# Exploring changes to a minibinder for a VOC domain-containing protein

The target is a bacterial VOC domain-containing protein.

Target sequence: MSTAFVKLLVTDLPRSLAFYEALGFERTQSEPPFVRLQWAGAVDVYLVAPPAQLQLEGRRGLGVLVGIRVEGPSGLDELLLRAQAQGAPVEGPAVQPWHTREVVVTDPDGYRLNFIEPA

Starting binder: DDDDDAAADAAVIYLFLILLNMQDGNGNPIDPKDVDVRLFDKDGRSITLNAASAFRFLRTEEASKLSSFEVRVR

Computed backbone of the complex, before any changes:
Amino acid sequence: MSTAFVKLLVTDLPRSLAFYEALGFERTQSEPPFVRLQWAGAVDVYLVAPPAQLQLEGRRGLGVLVGIRVEGPSGLDELLLRAQAQGAPVEGPAVQPWHTREVVVTDPDGYRLNFIEPA
Amino acid sequence: DDDDDAAADAAVIYLFLILLNMQDGNGNPIDPKDVDVRLFDKDGRSITLNAASAFRFLRTEEASKLSSFEVRVR
Repeated sequence: MSTAFVKLLVTDLPRSLAFYEALGFERTQSEPPFVRLQWAGAVDVYLVAPPAQLQLEGRRGLGVLVGIRVEGPSGLDELLLRAQAQGAPVEGPAVQPWHTREVVVTDPDGYRLNFIEPA
Repeated sequence: DDDDDAAADAAVIYLFLILLNMQDGNGNPIDPKDVDVRLFDKDGRSITLNAASAFRFLRTEEASKLSSFEVRVR
């Protein structure tokens, strides 16, 4: 059970929702402009669509990396294929000196998701 | 008519900002369906909608008749 959540302000909610669902996030019952997503029933991500009249300040995603642990020996590889199919920027897969295998996916608004499995 | 559009735009932004900052009683981000919004016209008459429905209403022509709204978590 997650004790934290993240809210991601997005410019195009239908596009972002399609992107996150294609990566493997599951939409829970919720209503625009706030859409709740979960990874493996545990990691809570909220896609939040401000009205078009509201301008966002600052850079989105700068200085933040959302870490998501994935399960199973093929879980990261399957995630990677789904991200590539979306045309998303992808870093990795990389085996780190601290014994993890990691992929970083950048979403349509620039938010970076770091998917991690034991190596 | 343009004045009424600006008022509706401001209301939509204001409602969004209020909801963005709200949590439910368990500390989770608020679900707009669980928030009541009471919308007032210029004569002081009101209707109550959940916030998800209120967002949809605020994009209609009828929103030009609004003067204010208030927000309450159920």

All structures and outcomes here are computed predictions, with no laboratory measurements behind them.

## Tyrosine in place of Phe16

Does this change to the binder enhance predicted binding over the starting design, the first template?

Result: No, predicted binding falls. In the binder's first helix, Phe16 rests against target Val48, Ala49, Pro50, Pro51 and Leu54. The variant has no reliable docked position, perhaps because a hydroxyl suits this nonpolar patch poorly.

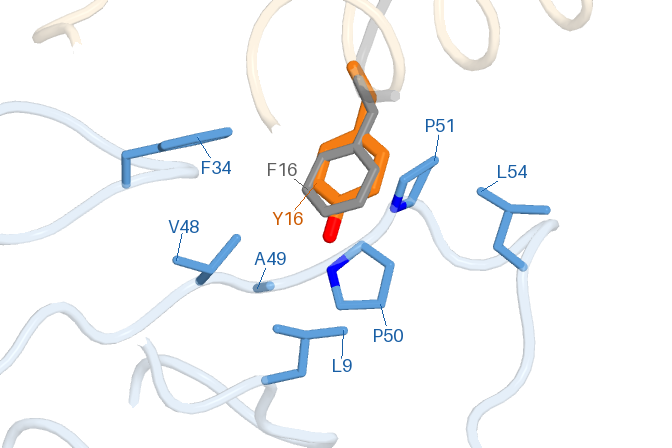
Tyrosine (orange) in place of Phe16 (gray), with target residues including Val48, Pro51 and Leu54 in blue. Only one of the repeated predictions is pictured each time, with dashes for its possible hydrogen bonds; the text counts only contacts that most of the models share.

## Phenylalanine in place of Asp9, tryptophan in place of Phe16 and Phe55, isoleucine in place of Leu17

True or false: this variant is no longer expected to bind as well as the template.

Result: True, it is expected to bind less well. Binder Asp9 hydrogen-bonds to target Gln53 in the template, which a phenylalanine side chain cannot do. The variant's placement is uncertain, and no single change can be blamed.

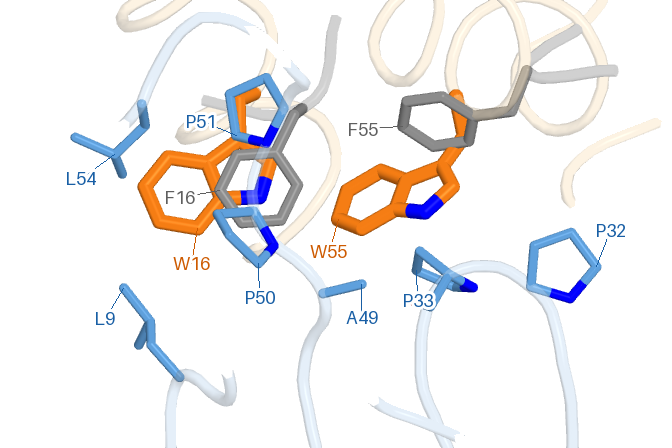
Tryptophan in place of Phe16 and Phe55, near target Pro33, Pro50 and Leu54.

## Aspartate in place of Leu19

True or false: this variant would outperform the template.

Result: False, it is predicted to underperform. Leu19, in the first helix, leans on target Phe34, whereas the variant docks unconvincingly. A negative charge is probably unwelcome beside that ring.

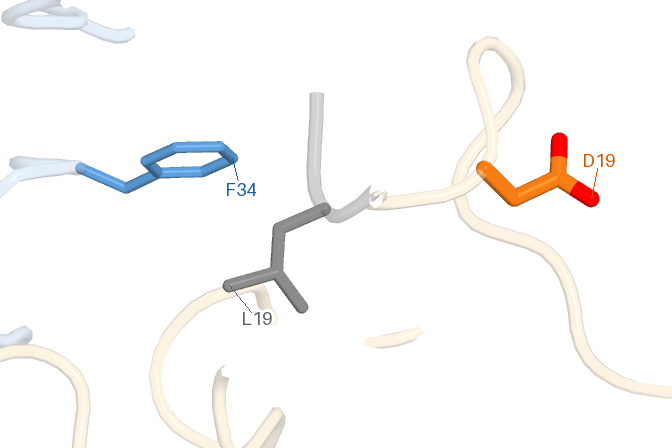
Aspartate in place of Leu19, overlaid on the template's pose beside target Phe34.

## Asparagine in place of Asp31

Assume this change is introduced. Is binding predicted to drop?

Result: No, it is predicted to rise sharply, and this becomes the template. In the binder's loop, Asp31 only grazes target Gln29, Ser30 and Glu31, while asparagine nestles against Gln29 and hydrogen-bonds to it. Removing the charge may also ease repulsion from Glu31. Binder Leu20 and Pro32 gain contacts, though Leu19 and Phe55 lose theirs.

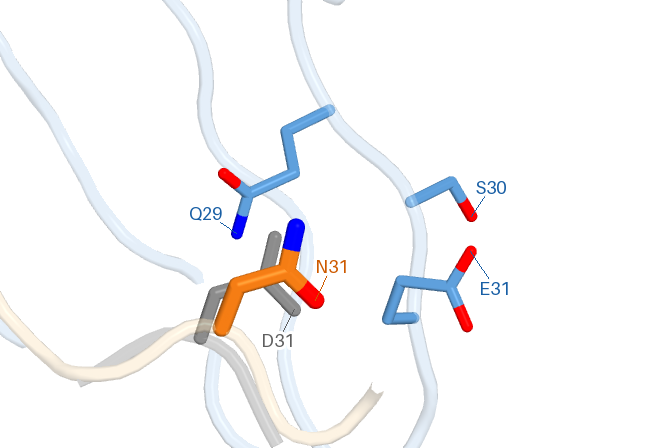
Asparagine in place of Asp31, beside target Gln29, Ser30 and Glu31.

## Tyrosine in place of Asp9, lysine in place of Phe16, glycine in place of Asn31, glutamine in place of Arg59

Does this variant enhance binding?

Result: No, predicted binding falls steeply, and no credible complex emerges. The side chains that hydrogen-bond to target Gln53 and Gln29 are gone, and binder Lys16 would bring charge into the nonpolar patch. Any of these could contribute.

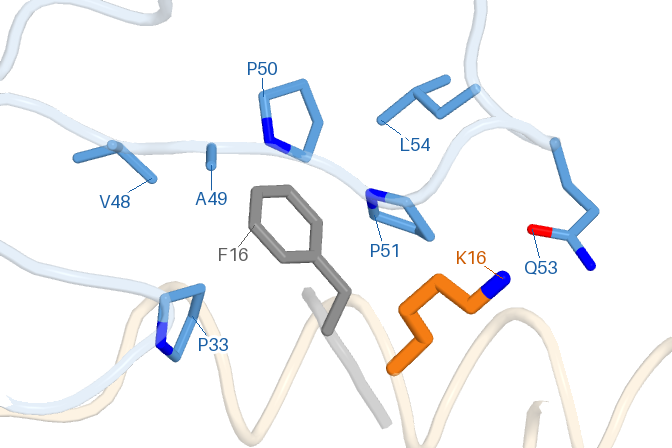
Lysine in place of Phe16, overlaid on the template's pose near target Val48, Pro51 and Leu54.

## Tyrosine in place of Leu20, leucine in place of Gln23 and Phe55, serine in place of Thr48

True or false: this variant falls short of the template.

Result: False; it is predicted to bind better, and all four changes carry forward. In the first helix, Tyr20 keeps leucine's backbone hydrogen bond to target Lys7 and extends its packing from Val48 to Lys7 and Leu9. In the second helix, Leu55 reaches target Pro33, where phenylalanine had no lasting contact. Binder Lys33 gains a salt bridge with target Glu31. Binder Leu23 and Ser48 make little or no contact, but the credit cannot be divided.

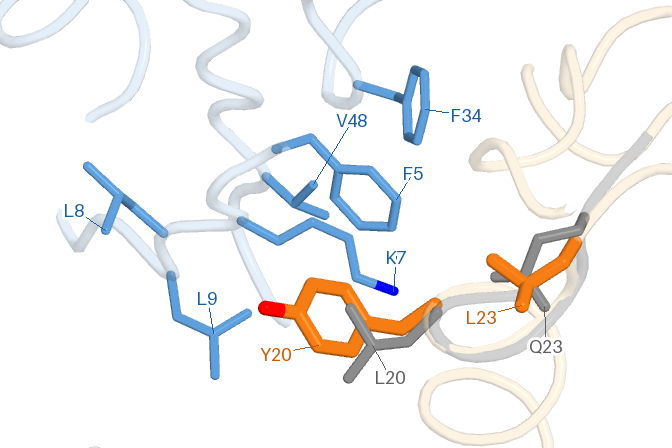
Tyrosine in place of Leu20 and leucine in place of Gln23, near target Phe5, Lys7 and Leu9.

## Aspartate in place of Phe16, methionine in place of Leu55

True or false: this variant would outperform the template.

Result: False, its modelled binding is far weaker, with no dependable pose. Burying aspartate among the target's leucines and prolines is plausibly costly, though methionine may also disturb the contact with target Pro33.

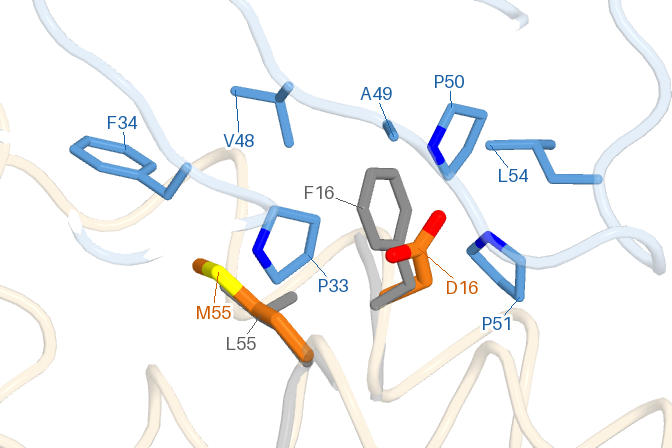
Aspartate in place of Phe16 and methionine in place of Leu55, overlaid on the template's pose near target Pro33 and Val48.

## Tryptophan in place of Phe16, isoleucine in place of Leu58

Assume both are introduced. Is binding predicted to drop?

Result: Yes, it is predicted to drop greatly. Tryptophan touches the same target residues as phenylalanine, and Ile58, in the second helix, firms up a glancing contact with target Pro51. Binder Arg56 leaves target Pro33, but the contacts hardly explain so large a fall.

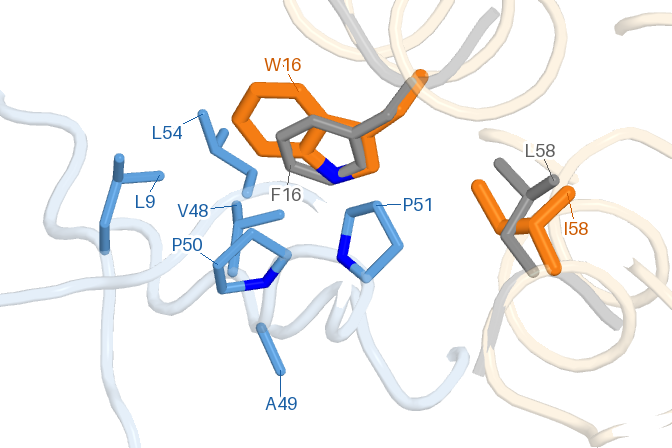
Tryptophan in place of Phe16 and isoleucine in place of Leu58, near target Leu9, Pro51 and Leu54.

## Lysine in place of Tyr14, isoleucine in place of Leu58

Does this variant enhance binding?

Result: Yes, predicted binding improves, making this the template. Binder position 14 has no stable target contact before or after. Ile58 again settles against target Pro51, while binder Asn31 and Leu55 gain packing with target Gln29 and Phe34, respectively. Neither change is isolated, but isoleucine's presence here suggests tryptophan caused the previous setback.

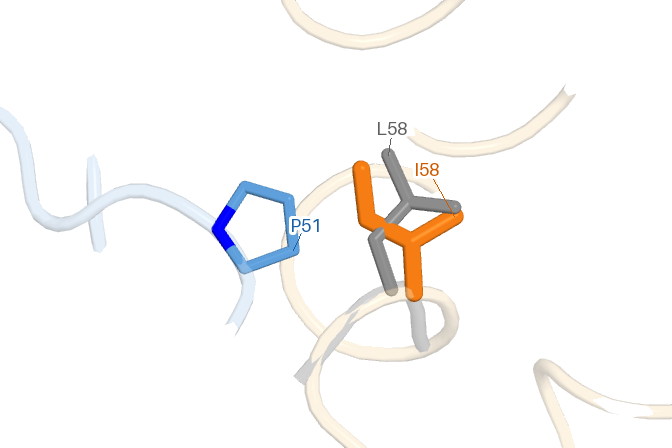
Isoleucine in place of Leu58, beside target Pro51.

## Glutamine in place of Asn31

True or false: this variant no longer matches the template's predicted binding.

Result: True, it is predicted to bind less well. Asparagine sits against target Gln29, whereas glutamine only brushes it. Binder Pro29 and Leu55 also lose target Phe34, suggesting that the longer amide unsettles the surrounding fit.

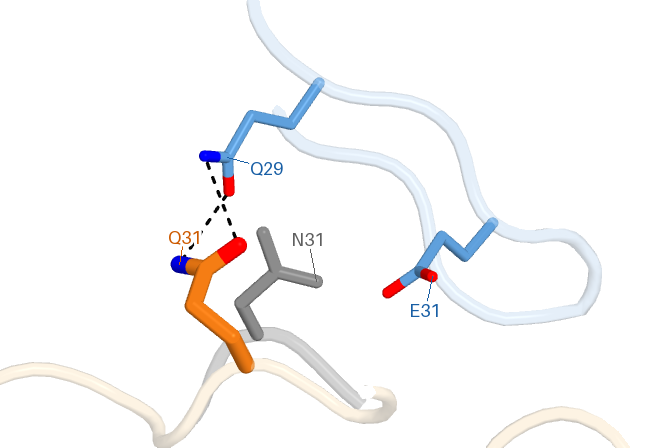
Glutamine in place of Asn31, near target Gln29 and Glu31.

## Tyrosine in place of Val12, glutamine in place of Ala52, lysine in place of Arg56 and Arg59

True or false: this variant would outperform the template.

Result: False, it is expected to underperform. The second helix's Arg56 and Arg59 hydrogen-bond to the target backbone at Pro32 and Pro50, respectively, while neither lysine holds a contact. Binder Gln52 gains a bond to target Pro32, and Tyr12 keeps target Pro51 but loses Gln53. Arginine's broad tip may reach backbone carbonyls better, though it is not tested alone.

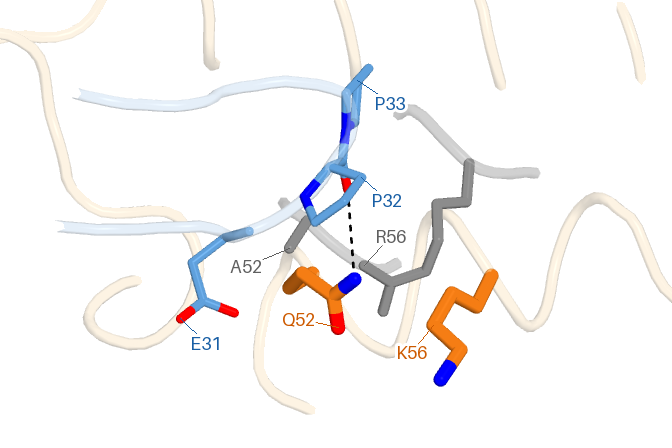
Glutamine in place of Ala52 and lysine in place of Arg56, near target Glu31, Pro32 and Pro33.

## Phenylalanine in place of Ile13

Assume this change is made. Is binding predicted to drop?

Result: Yes, a drop is predicted. This first-helix position trades target Gln53 for Leu54, and binder Pro29 loses target Phe34. The bulkier ring may nudge the binder out of alignment.

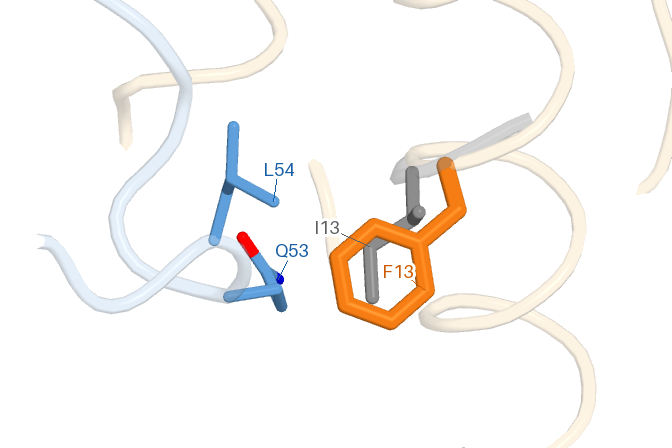
Phenylalanine in place of Ile13, beside target Gln53 and Leu54.

## Phenylalanine in place of Leu55

Does restoring the starting residue enhance binding?

Result: No, it greatly reduces predicted binding. Both side chains touch target Pro33 and Phe34, though binder Pro29 loses Phe34. The ring may crowd this spot, but the contacts only partly explain the decline.

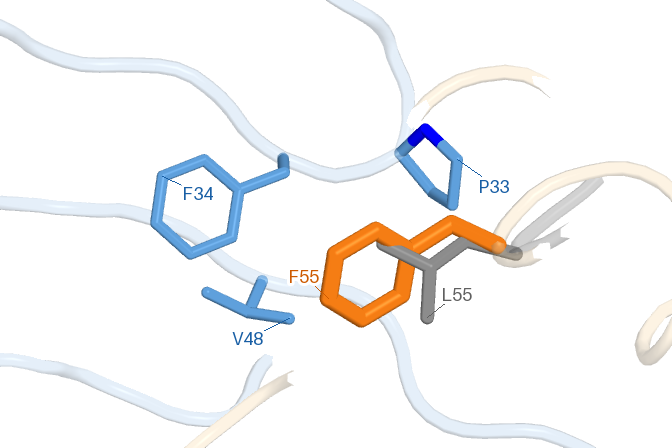
Phenylalanine in place of Leu55, near target Pro33, Phe34 and Val48.

## Leucine in place of Pro29, serine in place of Asn31

True or false: this variant no longer keeps up with the template.

Result: True, its computed binding is much weaker. In the template's loop, Pro29 lies against target Phe5, Lys7, Phe34 and Tyr46, and Asn31 against target Gln29. The variant cannot be placed reliably, possibly because the loop loses its shape.

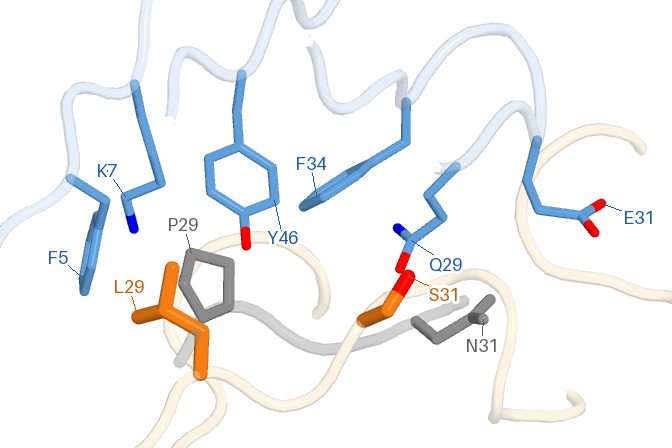
Leucine in place of Pro29 and serine in place of Asn31, overlaid on the template's pose near target Phe5, Gln29 and Tyr46.

## Leucine in place of Pro29, tyrosine in place of Lys33

True or false: this variant would outperform the template.

Result: False, it is predicted to fall far behind. Leucine gives up proline's aromatic neighbors and merely skims target Gln29, while tyrosine loses lysine's contact with target Glu31. Both loop rigidity and charge pairing may matter.

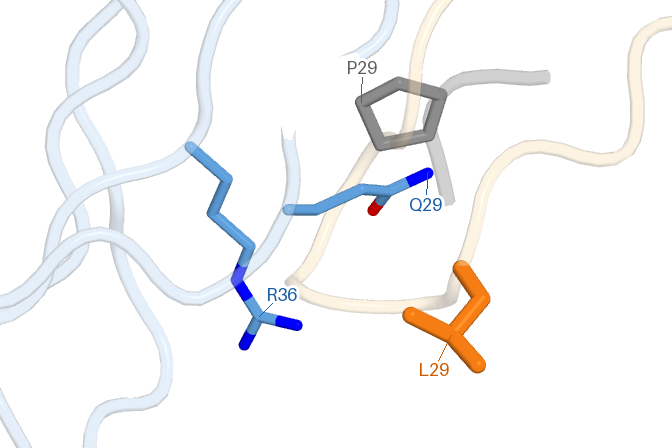
Leucine in place of Pro29, with the template overlaid on the new pose near target Gln29 and Arg36.

## Glutamine in place of Tyr20, alanine in place of Pro29

Assume both are introduced. Is binding predicted to drop?

Result: Yes, the predicted drop is large, and no trustworthy pose remains. Both replaced residues press against target Lys7 and nearby hydrophobic side chains. Losing their rings probably strips away packing surface, though their effects cannot be separated.

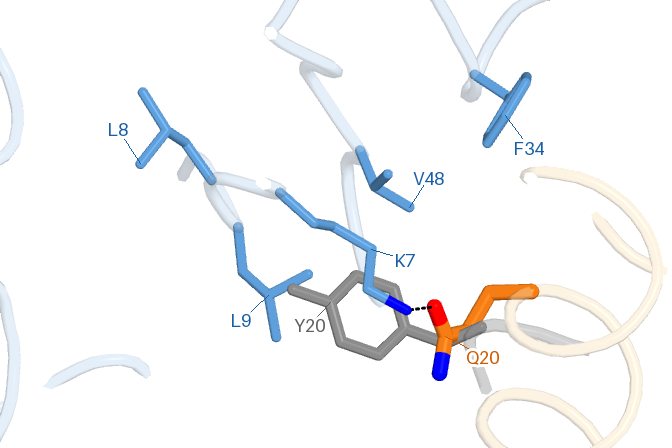
Glutamine in place of Tyr20, near target Lys7, Leu9 and Val48.

## What does this target want from a binder?

The best design, predicted to bind far better than the start, carries Lys14, Tyr20, Leu23, Asn31, Ser48, Leu55 and Ile58.

Final binder: DDDDDAAADAAVIKLFLILYNMLDGNGNPINPKDVDVRLFDKDGRSISLNAASALRFIRTEEASKLSSFEVRVR

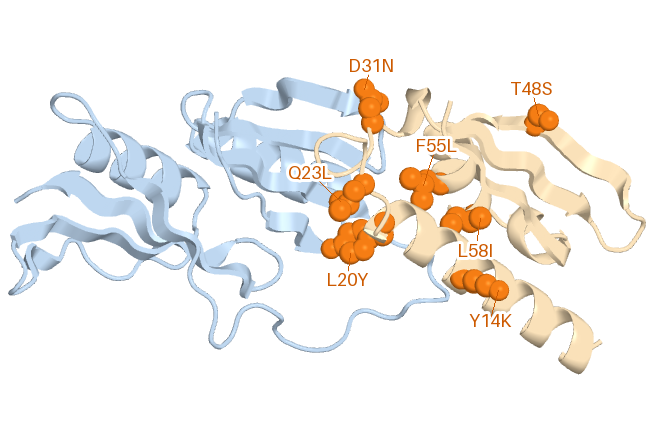
The final complex, with the target pale blue, the binder pale orange and changed side chains as orange spheres.

In the binder's first helix, the predictions favor Phe16 on the target's nonpolar patch, Tyr20 across target Lys7 and Leu9, and Asp9, Val12 and Ile13 around target Gln53. In the loop, they favor rigid Pro29 against the target's aromatic rings, the short, neutral amide of Asn31 at target Gln29, and positive Lys33 near target Glu31. In the second helix, they favor aliphatic Leu55 and Ile58 against target prolines, with Arg56 and Arg59 bonding to the target backbone.

Single changes argue against tyrosine at binder position 16, aspartate at 19, aspartate or glutamine at 31, and phenylalanine at 13 or 55. Combined changes suggest, less firmly, avoiding charge or tryptophan at 16 and keeping Pro29 and both arginines.